The starting design is a 74-residue minibinder set against a pentapeptide repeat-containing protein from the Parcubacteria group.

Target sequence: MNKKINSKNYKKRFLLSWQFKKCRLELCSFRKTKISSTKFIDCLIKETDFTDADLTDVNFRESDLEKSIFLNTNLSKAKFIGARNYLIDPNKNKITKARFSAPEALALLDFFDIIVE

Starting design: MSVAMLRAKGEDGSKYILYIYAQDTDEDGYALLTEPTSVELEKNGKTVAKAKFDYKLTDFEKYEDKLMELIEKN

The predicted pose of the binder on its target:
């Protein structure tokens, strides 16, 4: 009897969501993945690739995003409260209704040709 | 306290939580995701299964498959 067949069909009947708390996530790849509504709370998310990912409603609260890649990433309604070291080009990512905290949110201005005094 | 959890909500309204516990942490207290883990399944607020699990936390599909296995058994 082959049990593999039922596990994938069974997953279609459940709405899944992940939460990570105080995890070291380095050199990971979420390229082209759909991890909407995932929570990364107080995590070290360094050198991690989110290119082409669906991160709708993701929560990066208190997380360190140093050297992580956001390119063509859907960050609609994403939460960055207390998040730091992110480098997110608003012209290359969807950040509609995303939430940021000051002063870290000033990093978004690095991608505009403006002068802030 | 668990370092990760995988929530599942069934079409019938049943709520499952797979709590995931790391075996070790780094010197700053962050969970090391390359170590074997253990898991607990909660169904509608009640613990119904416990298991050891020899996959890295970054093996997300393995944990999703384990969740489905435990749900089916409980």
């Amino acid at each position: 009897m082959n049990k593999k067949i039922n596990s994938k069909n069974y997953k279609k009947r459940f709405l899944l969501s992940w939460q990570f708390k105080k995890c070291r996530l380095e050199l990971c790849s979420f390229r082209k993945t759909k991890i909407s509504s995932t929570k990364f709370i107080d995590c070290l998310i360094k050198e991690t690739d989110f290119t082409d990912a669906d991160l709708t409603d993701v929560n990066f609260r208190e997380s360190d995003l140093e050297k992580s890649i956001f390119l063509n990433t859907n960050l609609s309604k994403a939460k960055f409260i207390g998040a730091r070291n992110y480098l997110i080009d608003p012209n290359k990512n969807k950040i509609t209704k995303a939430r940021f905290s000051a002063p870290e949110a000033l990093a978004l201005l690095d991608f505009f040709d403006i002068i802030v005094e | 306290m668990s370092v990760a959890m995988l929530r599942a909500k069934g079409e019938d309204g049943s709520k499952y939580i797979l709590y995931i516990y790391a075996q070790d942490t780094d010197e700053d207290g962050y969970a090391l995701l390359t170590e074997p883990t253990s898991v607990e399944l909660e169904k509608n607020g009640k613990t119904v299964a416990k298991a050891k699990f020899d996959y890295k936390l970054t093996d997300f599909e393995k944990y999703e498959d384990k969740l489905m296995e435990l749900i089916e058994k409980n």

The binder's first strand pairs with a target strand, backbone to backbone, at target Leu15, Ser17, Gln19 and Lys21. A loop carrying binder Tyr30 and Ala31 continues the pairing at target Lys22 and Arg24, while the binder's helix covers target Phe14, Trp18 and Phe20. All structures and binding changes here come from a computational model, not from measurement. Each step mutates the binder and is compared with the parent sequence, the best design so far.

What does Phe60→Tyr do in the helix?

Result: The mutation is predicted to be neutral, and the parent sequence stays. The ring still lies against target Trp18 and Phe30 but leaves Phe20, while binder Thr58 reaches target Cys28. The added hydroxyl finds no hydrogen bond to the target.

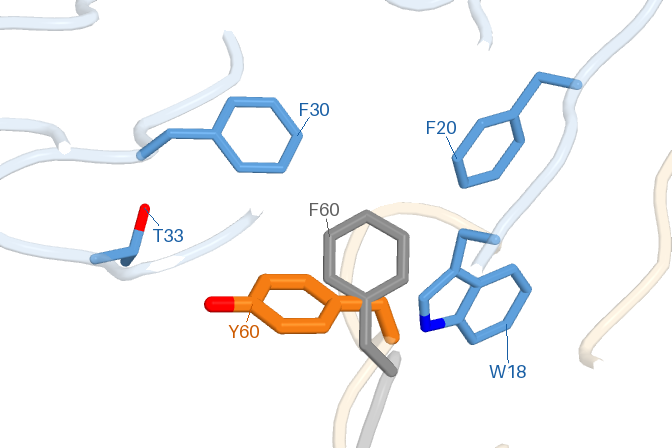
Phe60→Tyr beside target Trp18, Phe20, Phe30 and Thr33, with the old side chain gray, the new one orange and the target's residues blue. In every panel, a dashed line is a polar contact in that particular model; the description keeps to bonds found in a majority of the models.

How does Glu11→Pro fare in the loop after the first strand?

Result: Computed binding holds level, so Glu11 remains. Proline keeps the contact with target Arg13 and adds Phe14. The loop appears to accommodate the rigid ring without profiting from it.

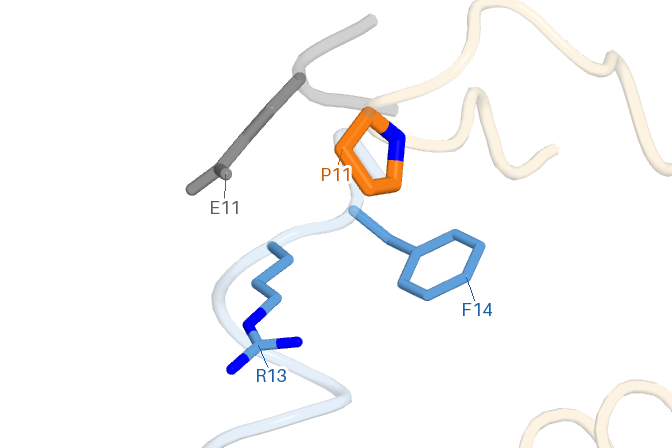
Glu11→Pro with target Arg13 and Phe14.

What happens when Asp28→Asn removes a loop charge?

Result: Predicted binding is essentially unchanged, and the mutation is dropped. Either side chain only grazes target Lys22, which may be why the charge matters little. Elsewhere, binder Asp65 loses its salt bridge to target Lys11 at no evident net cost.

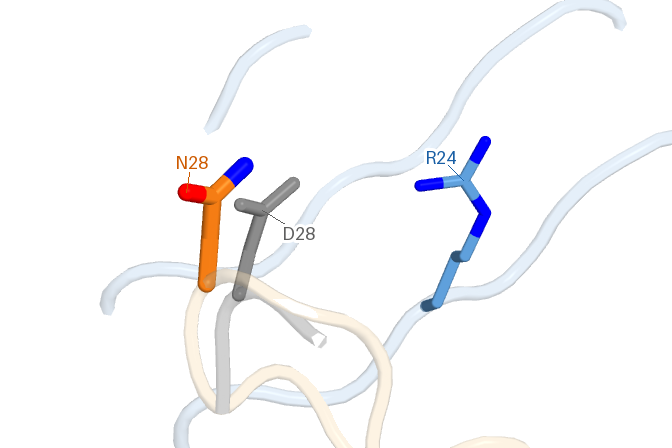
Asp28→Asn near target Arg24.

What about a larger ring, with Tyr30→Trp?

Result: This variant scores below the parent sequence. Tyrosine rests against target Lys22, Cys23, Asp42 and Leu44, and hydrogen-bonds to Asp42. Tryptophan trades Cys23 for Cys43 and loses that bond, while binder Ala31 also slips off Cys23. Extra surface seemingly cannot replace the tyrosine's fit.

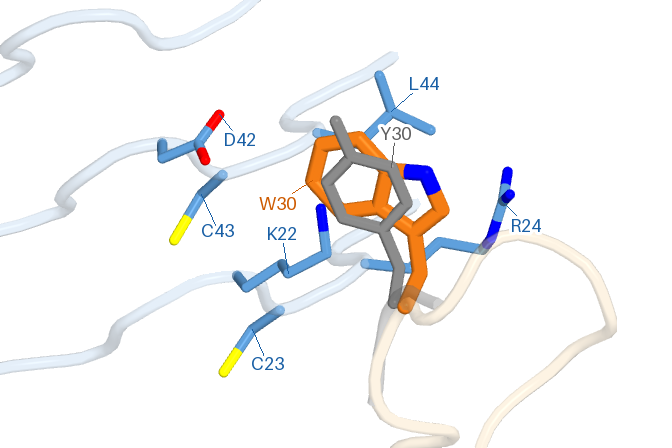
Tyr30→Trp among target Lys22, Cys23, Arg24, Asp42, Cys43 and Leu44.

What follows from Val3→Ala, near the start of the first strand?

Result: Predicted binding is stronger, and this becomes the parent sequence. Alanine keeps the backbone hydrogen bond to target Lys21 but gives up valine's contact with Cys23. A lost contact does not explain a gain; perhaps the smaller side chain lets the strands settle together more easily.

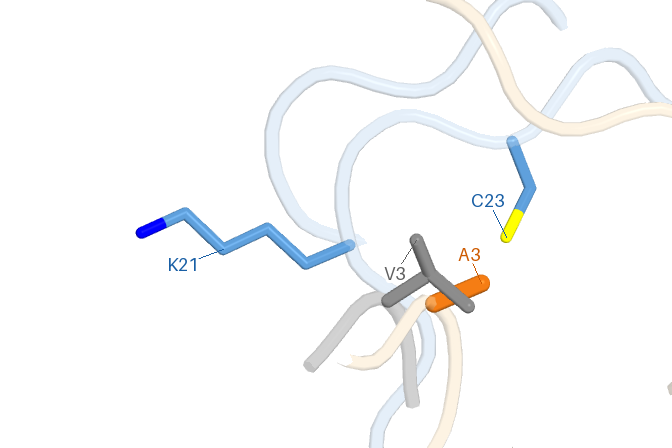
Val3→Ala beside target Lys21 and Cys23.

And Ala31→Gly, in the loop?

Result: Computed binding goes down, so alanine stays. The backbone bonds to target Lys22 and Arg24 survive, but the methyl group that touched Cys23 is gone. That small contact probably matters, and glycine may also loosen the loop.

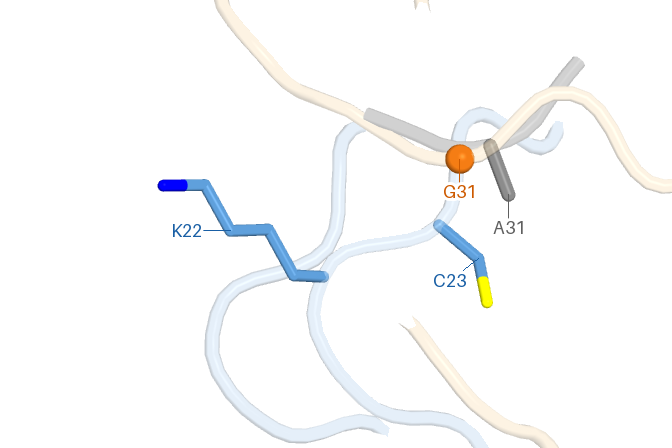
Ala31→Gly beside target Lys22 and Cys23.

How does Tyr30→Lys compare with the parent sequence?

Result: The mutation is predicted to be deleterious and is set aside. Lysine forms a salt bridge with target Asp42, hydrogen-bonds to its backbone and touches Lys22 and Arg24. However, it abandons Cys23 and Leu44, suggesting that a charge pair is a poor exchange for the ring's nonpolar contacts.

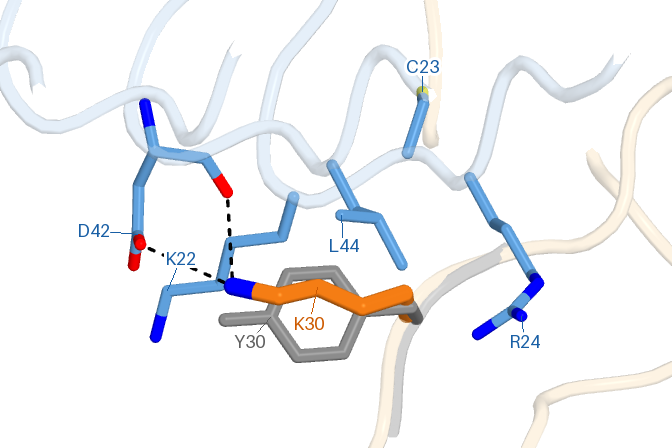
Tyr30→Lys among target Lys22, Cys23, Arg24, Asp42 and Leu44.

Back on the first strand, what does Ala3→Leu do?

Result: Leucine scores below alanine, which is retained. Both make only the backbone bond to target Lys21, so the contacts offer no explanation. With valine also behind alanine, the inference is that this position prefers a small side chain.

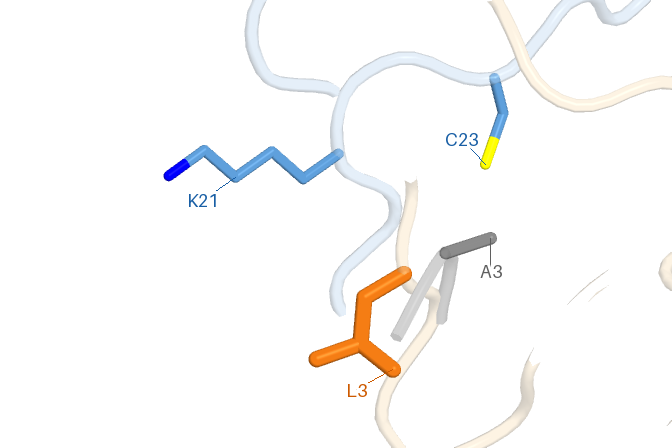
Ala3→Leu beside target Lys21 and Cys23.

Further along that strand, what is the effect of Arg7→Pro?

Result: Predicted binding is far weaker, and Arg7 stays. The backbone bond to target Ser17 disappears, as does the one between binder Lys9 and target Leu15, and proline merely brushes the target strand. Lacking an amide hydrogen and restricting the backbone, it probably unzips this part of the pairing.

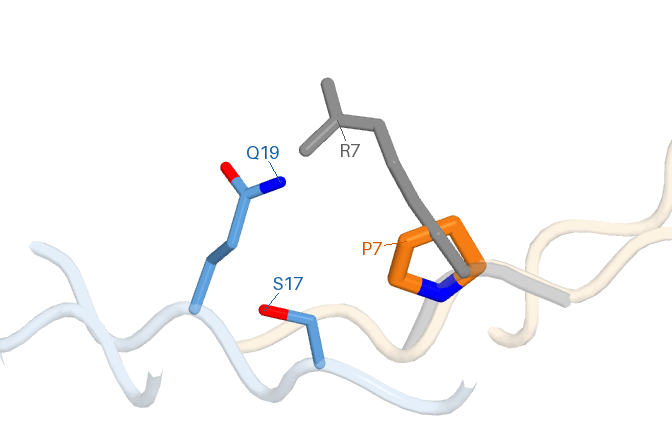
Arg7→Pro opposite target Ser17 and Gln19.

What about Met5→Pro?

Result: Computed binding goes down sharply, and the mutation is discarded. Proline still touches target Gln19 and keeps a backbone bond to it, and binder Arg7 even gains a hydrogen bond to Gln19. These contacts do not account for the drop, though strain in the paired strand is a plausible cause.

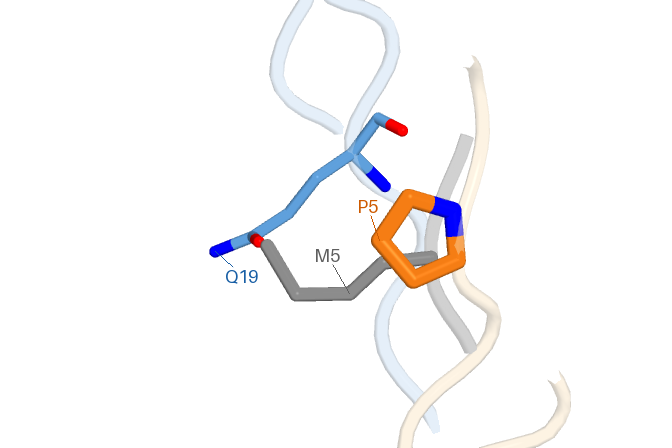
Met5→Pro opposite target Gln19.

What does the small hydroxyl side chain of Tyr30→Ser bring?

Result: The variant scores below the parent sequence, so tyrosine remains. Serine touches only target Arg24, and binder Ala31 loses both its backbone bond to target Lys22 and its contact with Cys23. New hydrogen bonds from binder Ser2, Arg7 and Leu33 apparently fail to compensate. Tyrosine may help seat the whole loop.

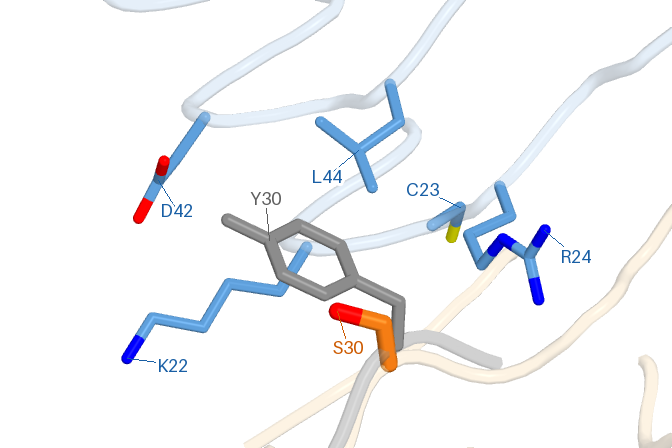
Tyr30→Ser among target Lys22, Cys23, Arg24, Asp42 and Leu44.

How does Leu33→Lys play out in the same loop?

Result: Predicted binding is weaker, and leucine is kept. Lysine hydrogen-bonds to the backbone of target Glu26 but gives up leucine's contact with Leu25, and binder Leu32 comes away from target Arg24. Nonpolar contact seems the more valuable here.

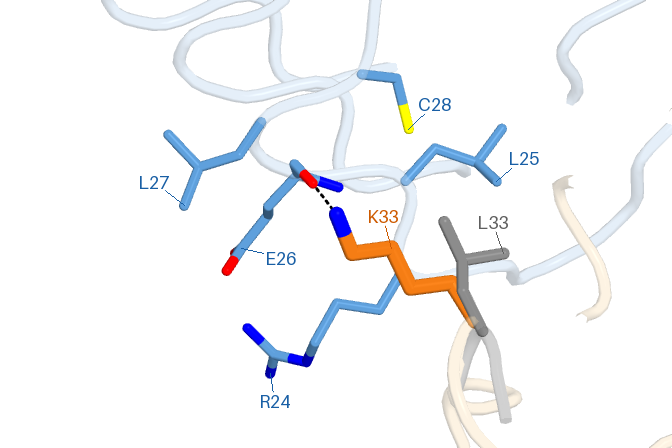
Leu33→Lys near target Arg24, Leu25, Glu26, Leu27 and Cys28.

In the helix, what comes of Leu67→Val?

Result: The mutation is predicted to be beneficial and joins Ala3 in the parent sequence. Leucine only skimmed target Leu16, whereas valine sits against Trp18. Binder Leu6 gains target Leu16 and Ser17, and binder Leu57 gains target Cys28, although the Ala8 and Phe60 side chains leave target Phe14 and Phe20, respectively. The shorter side chain may let the binder reseat around Trp18.

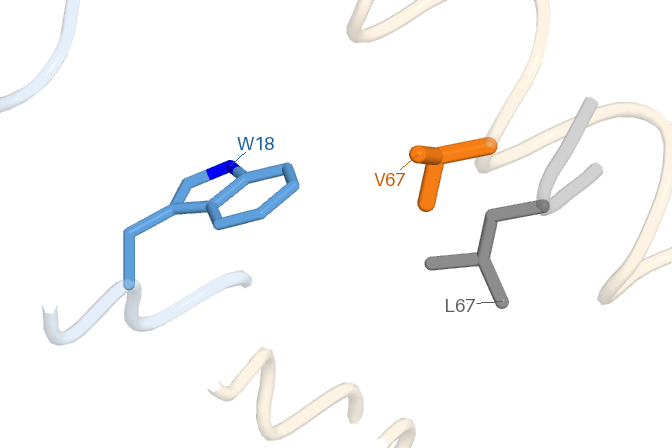
Leu67→Val beside target Trp18, with the old binder laid onto the new pose.

What does Tyr16→Val do on the second strand?

Result: It scores level with the parent sequence and is not carried forward. Valine has no lasting target contact, and target Phe14 loses binder Ile71 and Glu72 along with the tyrosine. Binder Ala8 returns to that ring and Glu64 settles against target Trp18, which may offset the losses.

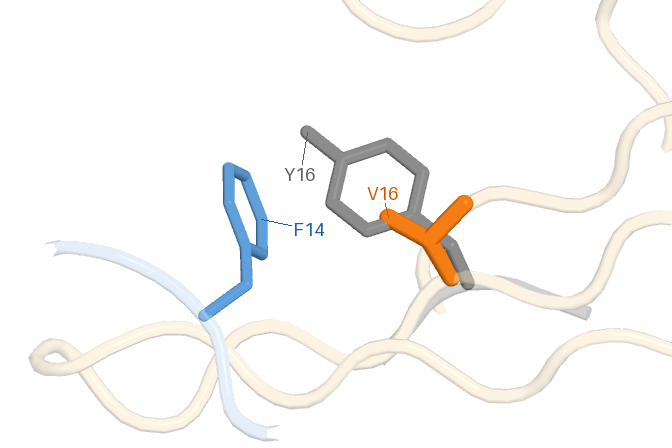
Tyr16→Val near target Phe14.

What if Met5→Glu puts a charge on the first strand?

Result: Computed binding barely moves, and methionine stays. The side-chain contact with target Gln19 goes, but the backbone bond persists. Set beside the proline variant, this suggests that backbone geometry counts for more here than the side chain does.

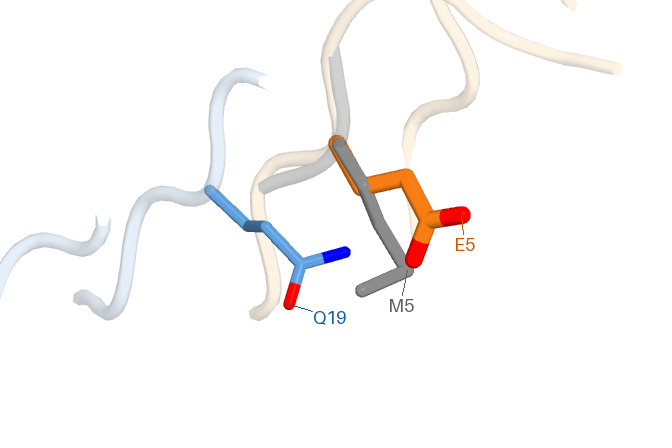
Met5→Glu opposite target Gln19.

How does Glu72→Asp fare near the end of the helix?

Result: The change is predicted to be neutral, leaving Glu72 in place. Aspartate preserves the salt bridge to target Arg13 and swaps a contact with Phe14 for one with Ile5. Either acid seems to serve.

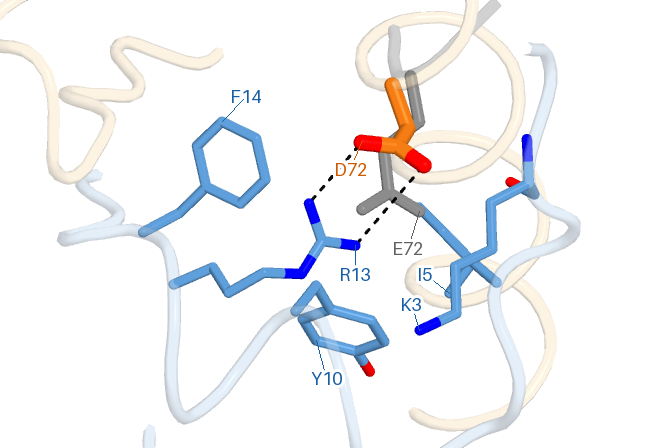
Glu72→Asp among target Lys3, Ile5, Tyr10, Arg13 and Phe14.

The best design overall carries Val3→Ala + Leu67→Val. It scores far above the starting design, and its interface is predicted with confidence.

Final design: MSAAMLRAKGEDGSKYILYIYAQDTDEDGYALLTEPTSVELEKNGKTVAKAKFDYKLTDFEKYEDKVMELIEKN

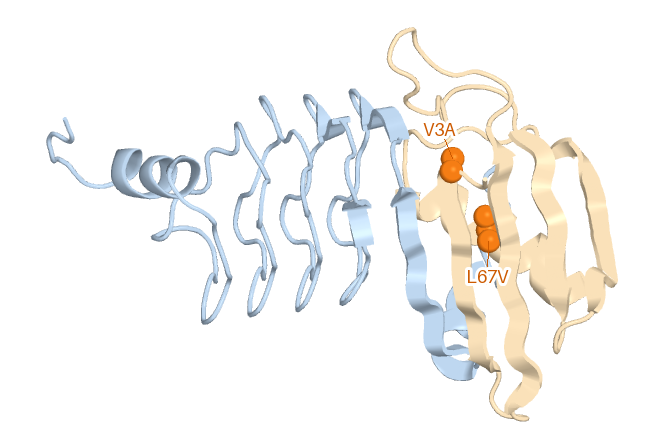
The whole final complex, with the target pale blue, the binder pale orange and the side chains that differ from the start as orange spheres.

What, then, does this target want from a binder? The predictions favor an unbroken strand pairing along target Leu15 to Lys21, with a small side chain at binder position 3 and no proline at 5 or 7. In the binder's loop they favor Tyr30, whose ring spans target Cys23 and Leu44 while bonding to Asp42, over tryptophan, lysine or serine. They also favor Ala31 over glycine against target Cys23, and nonpolar Leu33 over lysine against target Leu25.

In the helix, the modelled preference is for compact Val67 beside target Trp18, a residue that binder Leu6, Ile20, Phe60 and Tyr63 also surround. Either aromatic ring tried at binder position 60 is tolerated, as is either acid at 72, facing target Arg13. Above all, the predictions argue against disturbing the paired backbone, and against trading the loop's nonpolar contacts for extra polar bonds.